The starting design was an 85-residue minibinder modelled against an acyl-CoA thioester hydrolase from Alicyclobacillus.

Starting design: SAEDEAELQEFIAQAARALRNLLKSLARDKGYDPSTVRMKDIELSYEEDKDGKLTLMALRVLGSFKDKDGKRQYRRVAAEMFVLN

Target, possibly one domain of the enzyme: MKHETRIRVRFSDTDLNGHVNNAVYATYMEESRIAFVREVFPNDRLSLVLASLHIDYRAQTHYPEHQWVVATTWLTRIGRSSFEFYCEIRSEEGILLCEGTAVVVNFDFVTQTSQPLSDEVKARLSQYLVQKEDCDSTRV

All structures, and all verdicts on whether binding rose, fell or held, were computed rather than measured.

The binder's fourth strand paired with a target strand, its A78, E80 and F82 forming backbone hydrogen bonds with target L50, L48 and L46. Its first helix lay against target F107, F109 and Q112, while its sheet faced a target helix bearing E30, I34, V37 and R38. Each mutant was built on, and compared with, the best design so far, called the working design. Substitutions always refer to the binder.

The first mutant combined A15V, A18L and L56W. In the first helix, A15 had grazed target F109 and A18 had nestled against F107 and F109; on the third strand, L56 had touched target I34. Computed binding went down sharply. No reliable pose emerged, so crowding by the larger side chains is only a guess.

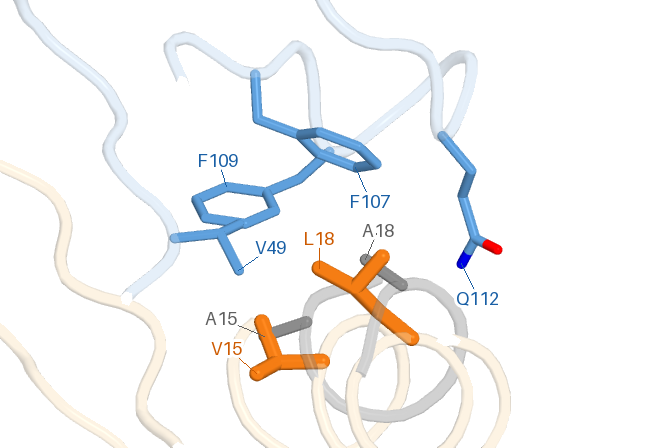
A18L and A15V near target F107, F109 and Q112, with old side chains gray, new ones orange and target residues blue. Throughout, dashed lines are the polar contacts of just the one model drawn; some don't hold up in repeat predictions, and the text doesn't count them.

L84P changed a residue in the binder's tail that had rested against target P42 and D44. It was predicted to improve binding greatly, and this mutant became the working design. The proline lay along target N43, D44 and R45. Because its ring restricts the backbone, it may have held the tail in a shape suited to that loop.

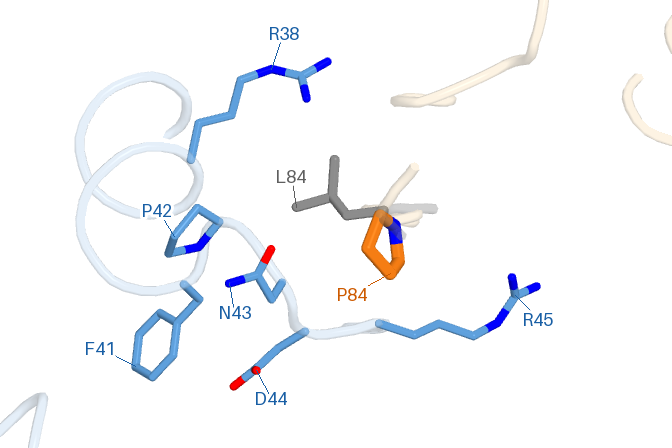
L84P beside target P42, N43, D44 and R45.

Next came L22A, L56V and R60E. The helix residue L22 had touched target A51, L56 had met target I34, and R60, on the third strand, had formed a salt bridge with target E30. Computed binding went down. The valine reached target I34 and R38, but the alanine had no lasting contact and the glutamate put negative charge beside E30. Lost packing and repulsion could both have contributed.

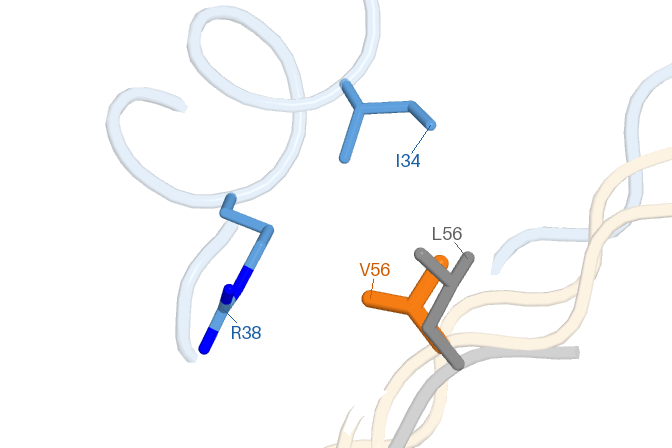
L56V beside target I34 and R38.

V83N replaced a tail valine that had leaned on target R45. This was predicted to impair binding severely. The complex could not be modelled with confidence, leaving no contacts to explain the drop.

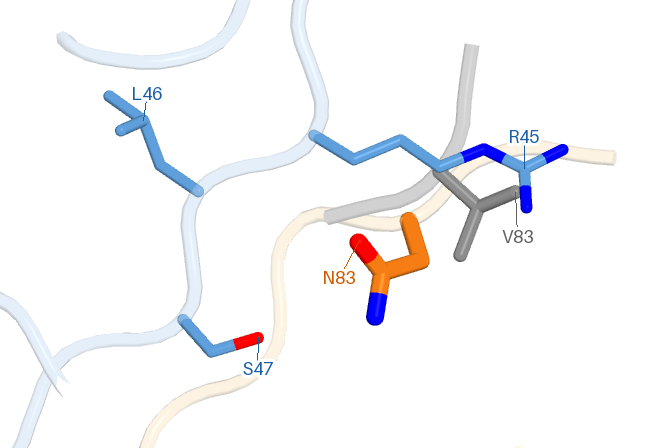
V83N near target R45, L46 and S47.

On the fourth strand, M81Y replaced a methionine that had touched target F109. Computed binding stayed about level, and the substitution was not kept. The tyrosine hydrogen-bonded to target R45 and met S47, while binder F11 picked up the contact with F109, suggesting an even trade.

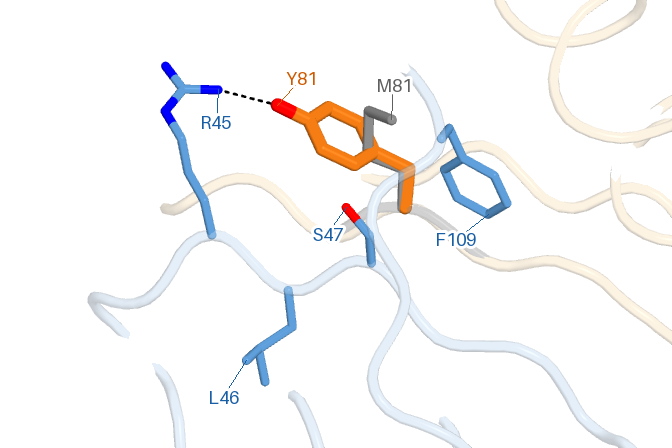
M81Y among target R45, S47 and F109.

R76Y, A79W and F82M altered the same strand together. R76 had touched target L53, A79 had met target F109, and F82 had covered a patch formed by target I34, V37, R38, L46 and L48. Computed binding went down steeply. The tyrosine retained L53, the methionine covered less of the patch, and the tryptophan reached target S47, V49 and the region around F109. Binder R17 and R60 lost packing, so the tryptophan's bulk may have shifted the interface, though its effect was not isolated.

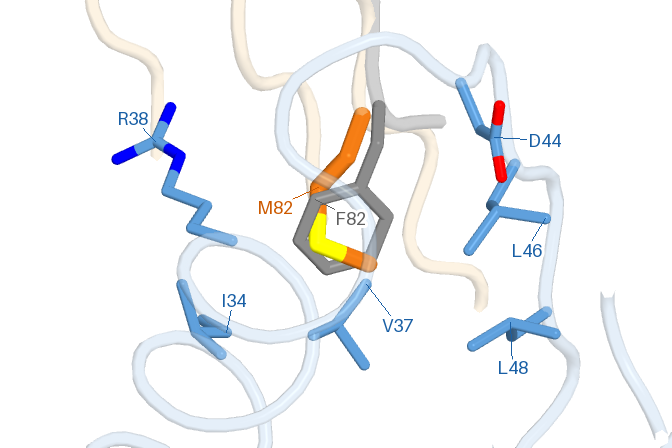
F82M against target I34, V37, R38, L46 and L48.

M81W put tryptophan in place of the methionine beside target F109. A large fall in computed binding followed. The new ring touched target S47 and F109, but binder Q14, T55 and L56 lost contacts with target F109, R38 and I34, respectively. Since tyrosine had been tolerated, the larger double ring probably unsettled how the binder sat.

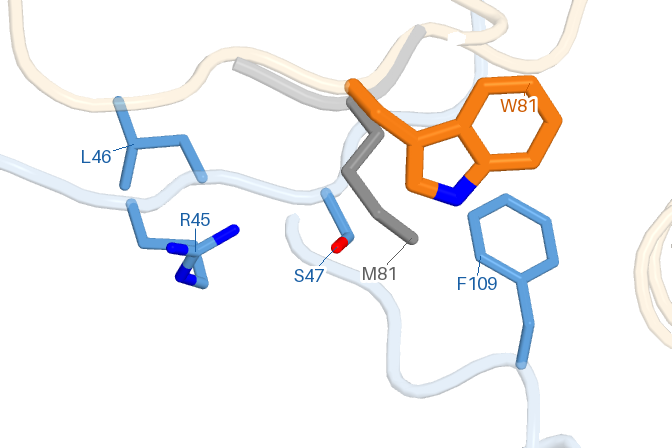
M81W among target R45, S47 and F109.

Another mutant carried D4N, E80Y and V83N. D4, in the first helix, had made no lasting contact, E80 had sat near the like charge of target E30, and V83 had touched target R45. Computed binding went up, and all three substitutions entered the working design. Binder N4 remained unengaged, Y80 lay against target E30 and hydrogen-bonded to it, and N83 bonded to the backbone of target P42 and D44. Relief of repulsion is a plausible reason, but no substitution can take sole credit. V83N had fared badly alone, so its effect apparently depended on context.

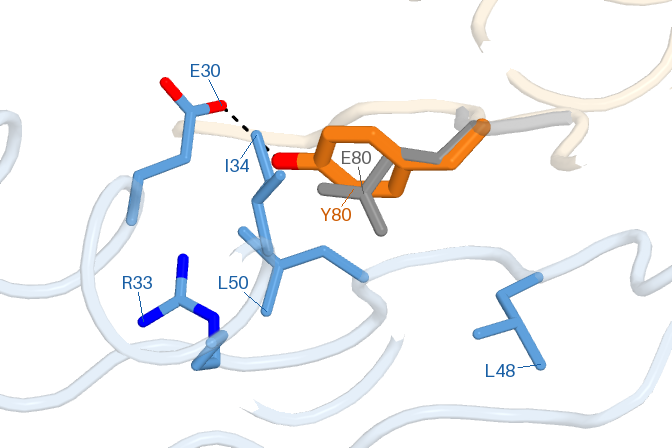
E80Y near target E30, R33 and L48.

R60S, Y80Q and P84I replaced both binder residues that had engaged target E30, along with the proline, whose backbone had by then bonded to target R45. Together they were predicted to impair binding. The serine only brushed E30, the isoleucine hardly reached R45, and the glutamine kept just the backbone pairing with target L48. A looser hold on both helix and loop was the likely cost.

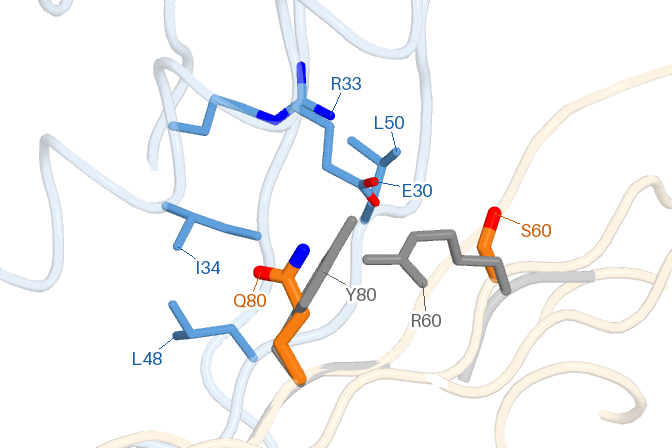
Y80Q and R60S near target E30, R33 and I34.

Y80G, made alone, removed the ring that had lain against target E30. Computed binding went down by a wide margin. Backbone pairing with target L48 survived, but binder M81 lost target F109 and P84 lost its bond to target R45. The tyrosine side chain therefore seemed useful in itself, although glycine's flexibility may also have loosened the strand.

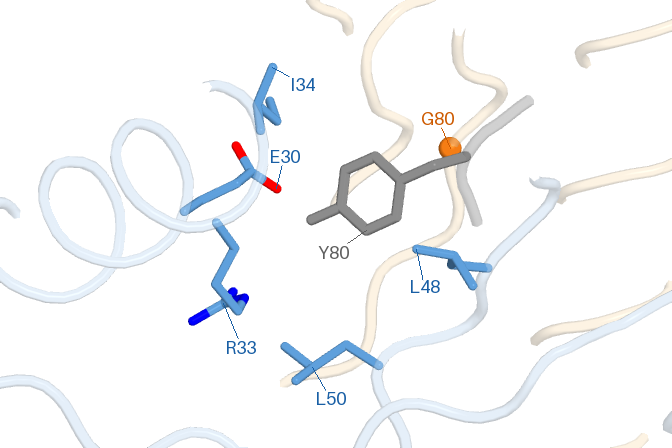
Y80G near target E30, L48 and L50.

F82M was then made singly, where the phenylalanine had contacted target I34, V37, R38 and L48. Predicted binding was essentially unchanged, and F82 stayed. The methionine met target V37, R38 and L46, while binder Y80 took up L48. A flexible hydrophobic chain apparently sufficed in this background.

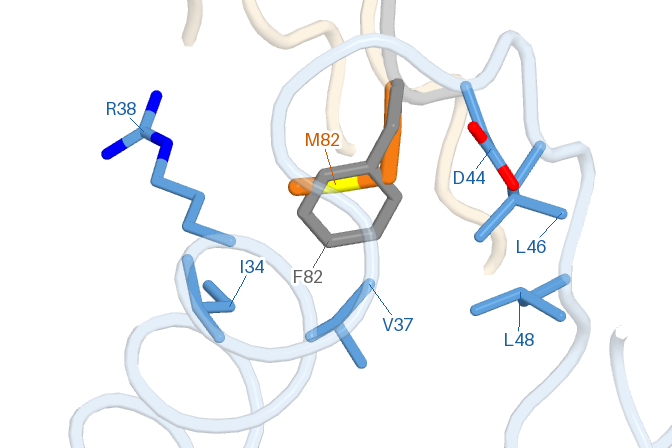
F82M beside target V37, R38 and L46.

M81H, F82W and N83S changed consecutive residues that had engaged target F109, the patch around V37, and the P42 and D44 backbone, respectively. Computed binding held roughly steady, leaving the working design as it was. The histidine hydrogen-bonded to target S47, the tryptophan covered the patch, and the serine bonded to target R45. The new contacts may have balanced those given up.

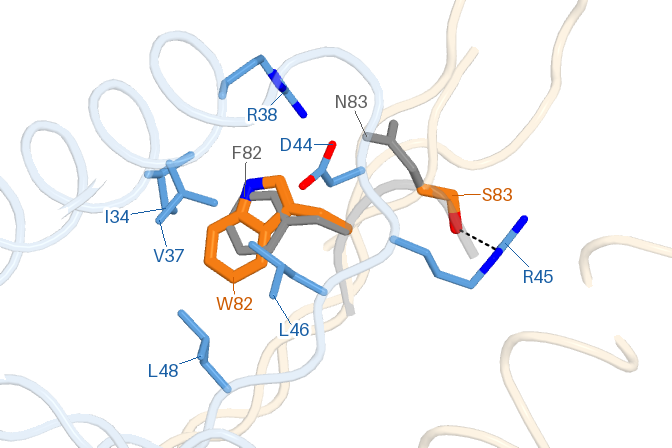
F82W and N83S near target I34, V37, D44 and R45.

L26Q, R76H and Y80E came together. The helix residue L26 had skimmed target A51, R76 had only light contact with target L50, and Y80 had bonded to target E30. The set was predicted to impair binding heavily. The glutamine bonded to the backbone of A51, the histidine found no steady partner, and the glutamate formed a salt bridge with target R33 but again sat near E30. Binder T55 and L56 lost contacts with that helix, consistent with renewed repulsion.

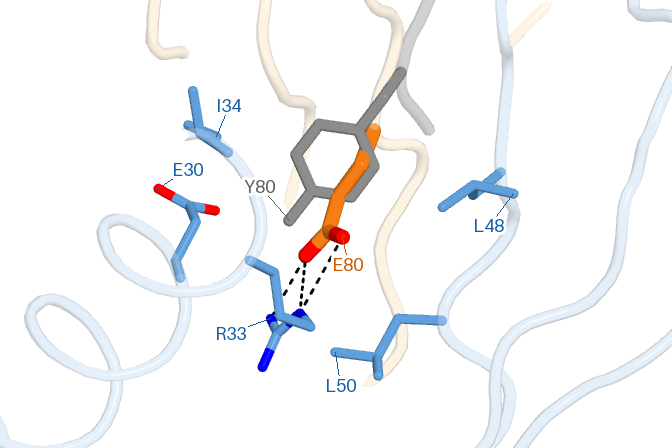
Y80E near target E30 and R33.

F82L exchanged the ring on the target's hydrophobic patch for a smaller, branched chain. Computed binding hardly moved, and the leucine was not adopted. It touched target V37 and L46 and preserved the backbone pairing, while binder Y80 reached target L48, perhaps compensating.

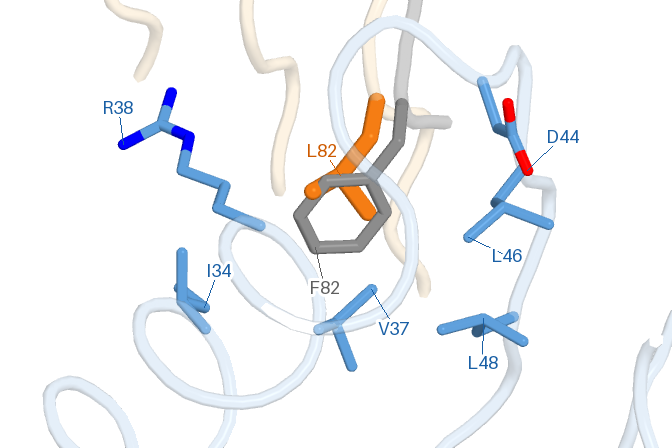
F82L beside target V37, L46 and L48.

A18Q and L19W, in the first helix, were combined with F82I. A18 had sat against target F107 and F109, L19 had grazed target V49, and F82 had covered the patch. Computed binding went down markedly. Both new helix residues pressed against V49, binder L22 lost target A51, and the isoleucine side chain met only target V37. Added bulk may have displaced the helix, though thinner coverage of the patch could also have mattered.

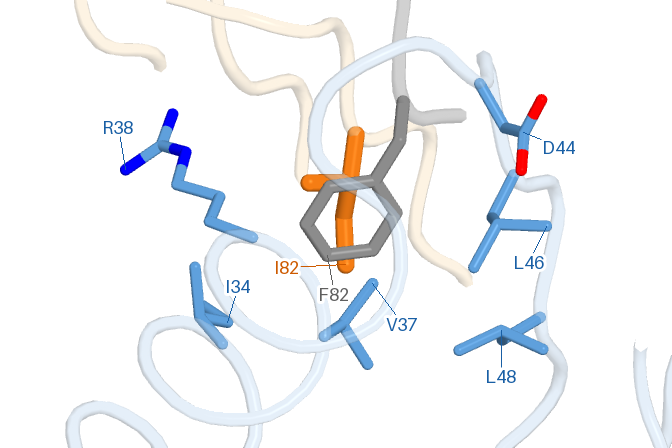
F82I near target I34, V37 and L48.

F82Y added a hydroxyl to the ring that had faced target I34, V37, R38 and L48. It was predicted to leave binding about the same and was not carried forward. The tyrosine kept those contacts and added target L46, while binder N83 traded its bonds to target P42 and D44 for one to R45. The patch seemed to accept either ring.

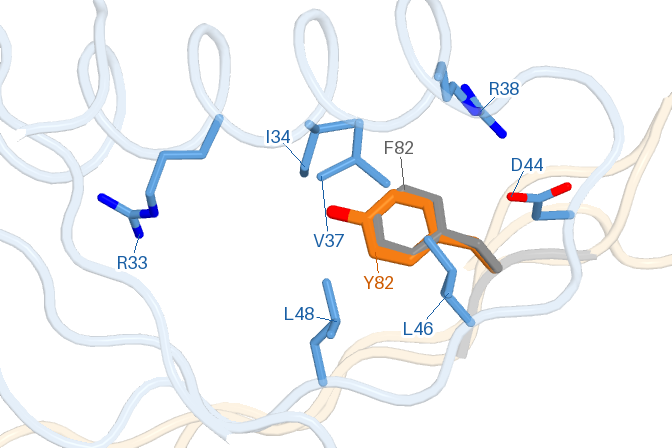
F82Y against target I34, V37, R38, L46 and L48.

N83Y replaced the asparagine that had bonded to the backbone of target P42 and D44. Computed binding remained similar, so N83 was retained. The tyrosine rested on target R45, and binder L56 and M81 gained contacts, which may have offset the lost hydrogen bonds.

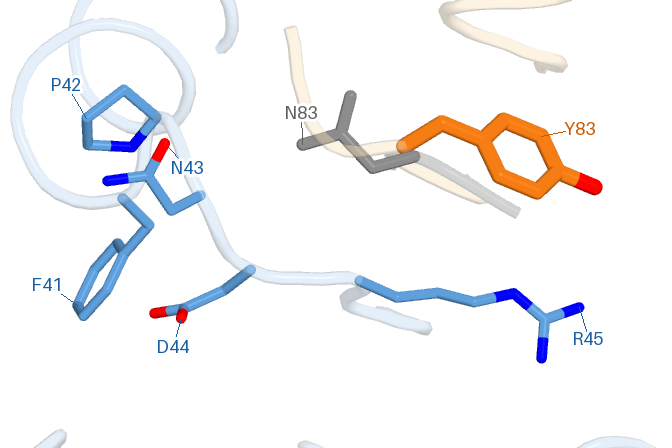
N83Y beside target P42, D44 and R45.

The best design overall carried D4N, E80Y, V83N and L84P, with a confidently modelled interface and predicted binding far above that of the start.

Its sequence was: SAENEAELQEFIAQAARALRNLLKSLARDKGYDPSTVRMKDIELSYEEDKDGKLTLMALRVLGSFKDKDGKRQYRRVAAYMFNPN

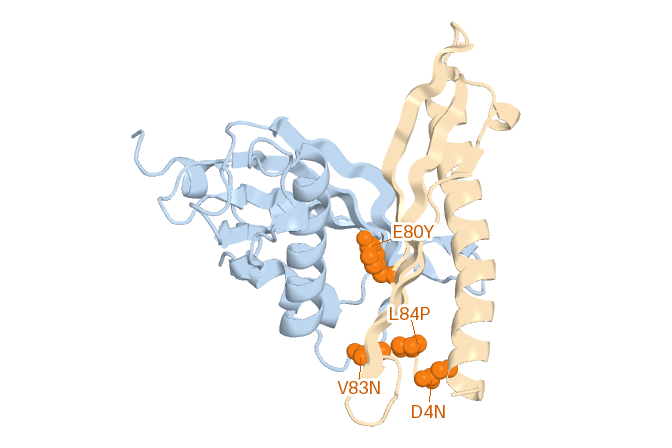
The final complex, with the target pale blue, the binder pale orange and the side chains changed by D4N, E80Y, V83N and L84P as orange spheres.

For this target, the predictions favored a binder strand paired with target L46, L48 and L50, supported on both sides. Facing target E30, they favored arginine at binder position 60 and tyrosine at 80; mutants with glutamate at either, or glycine at 80, fared worse. Binder position 82 suited a sizeable hydrophobic or aromatic side chain, with phenylalanine, methionine, leucine and tyrosine about equal. In the tail, proline was preferred at 84, while 83 accepted several residues once Y80 was present. Toward target F107 and F109, the predictions favored keeping alanine at binder positions 18 and 79, although larger residues there were tried only in combinations, and avoiding tryptophan at 81.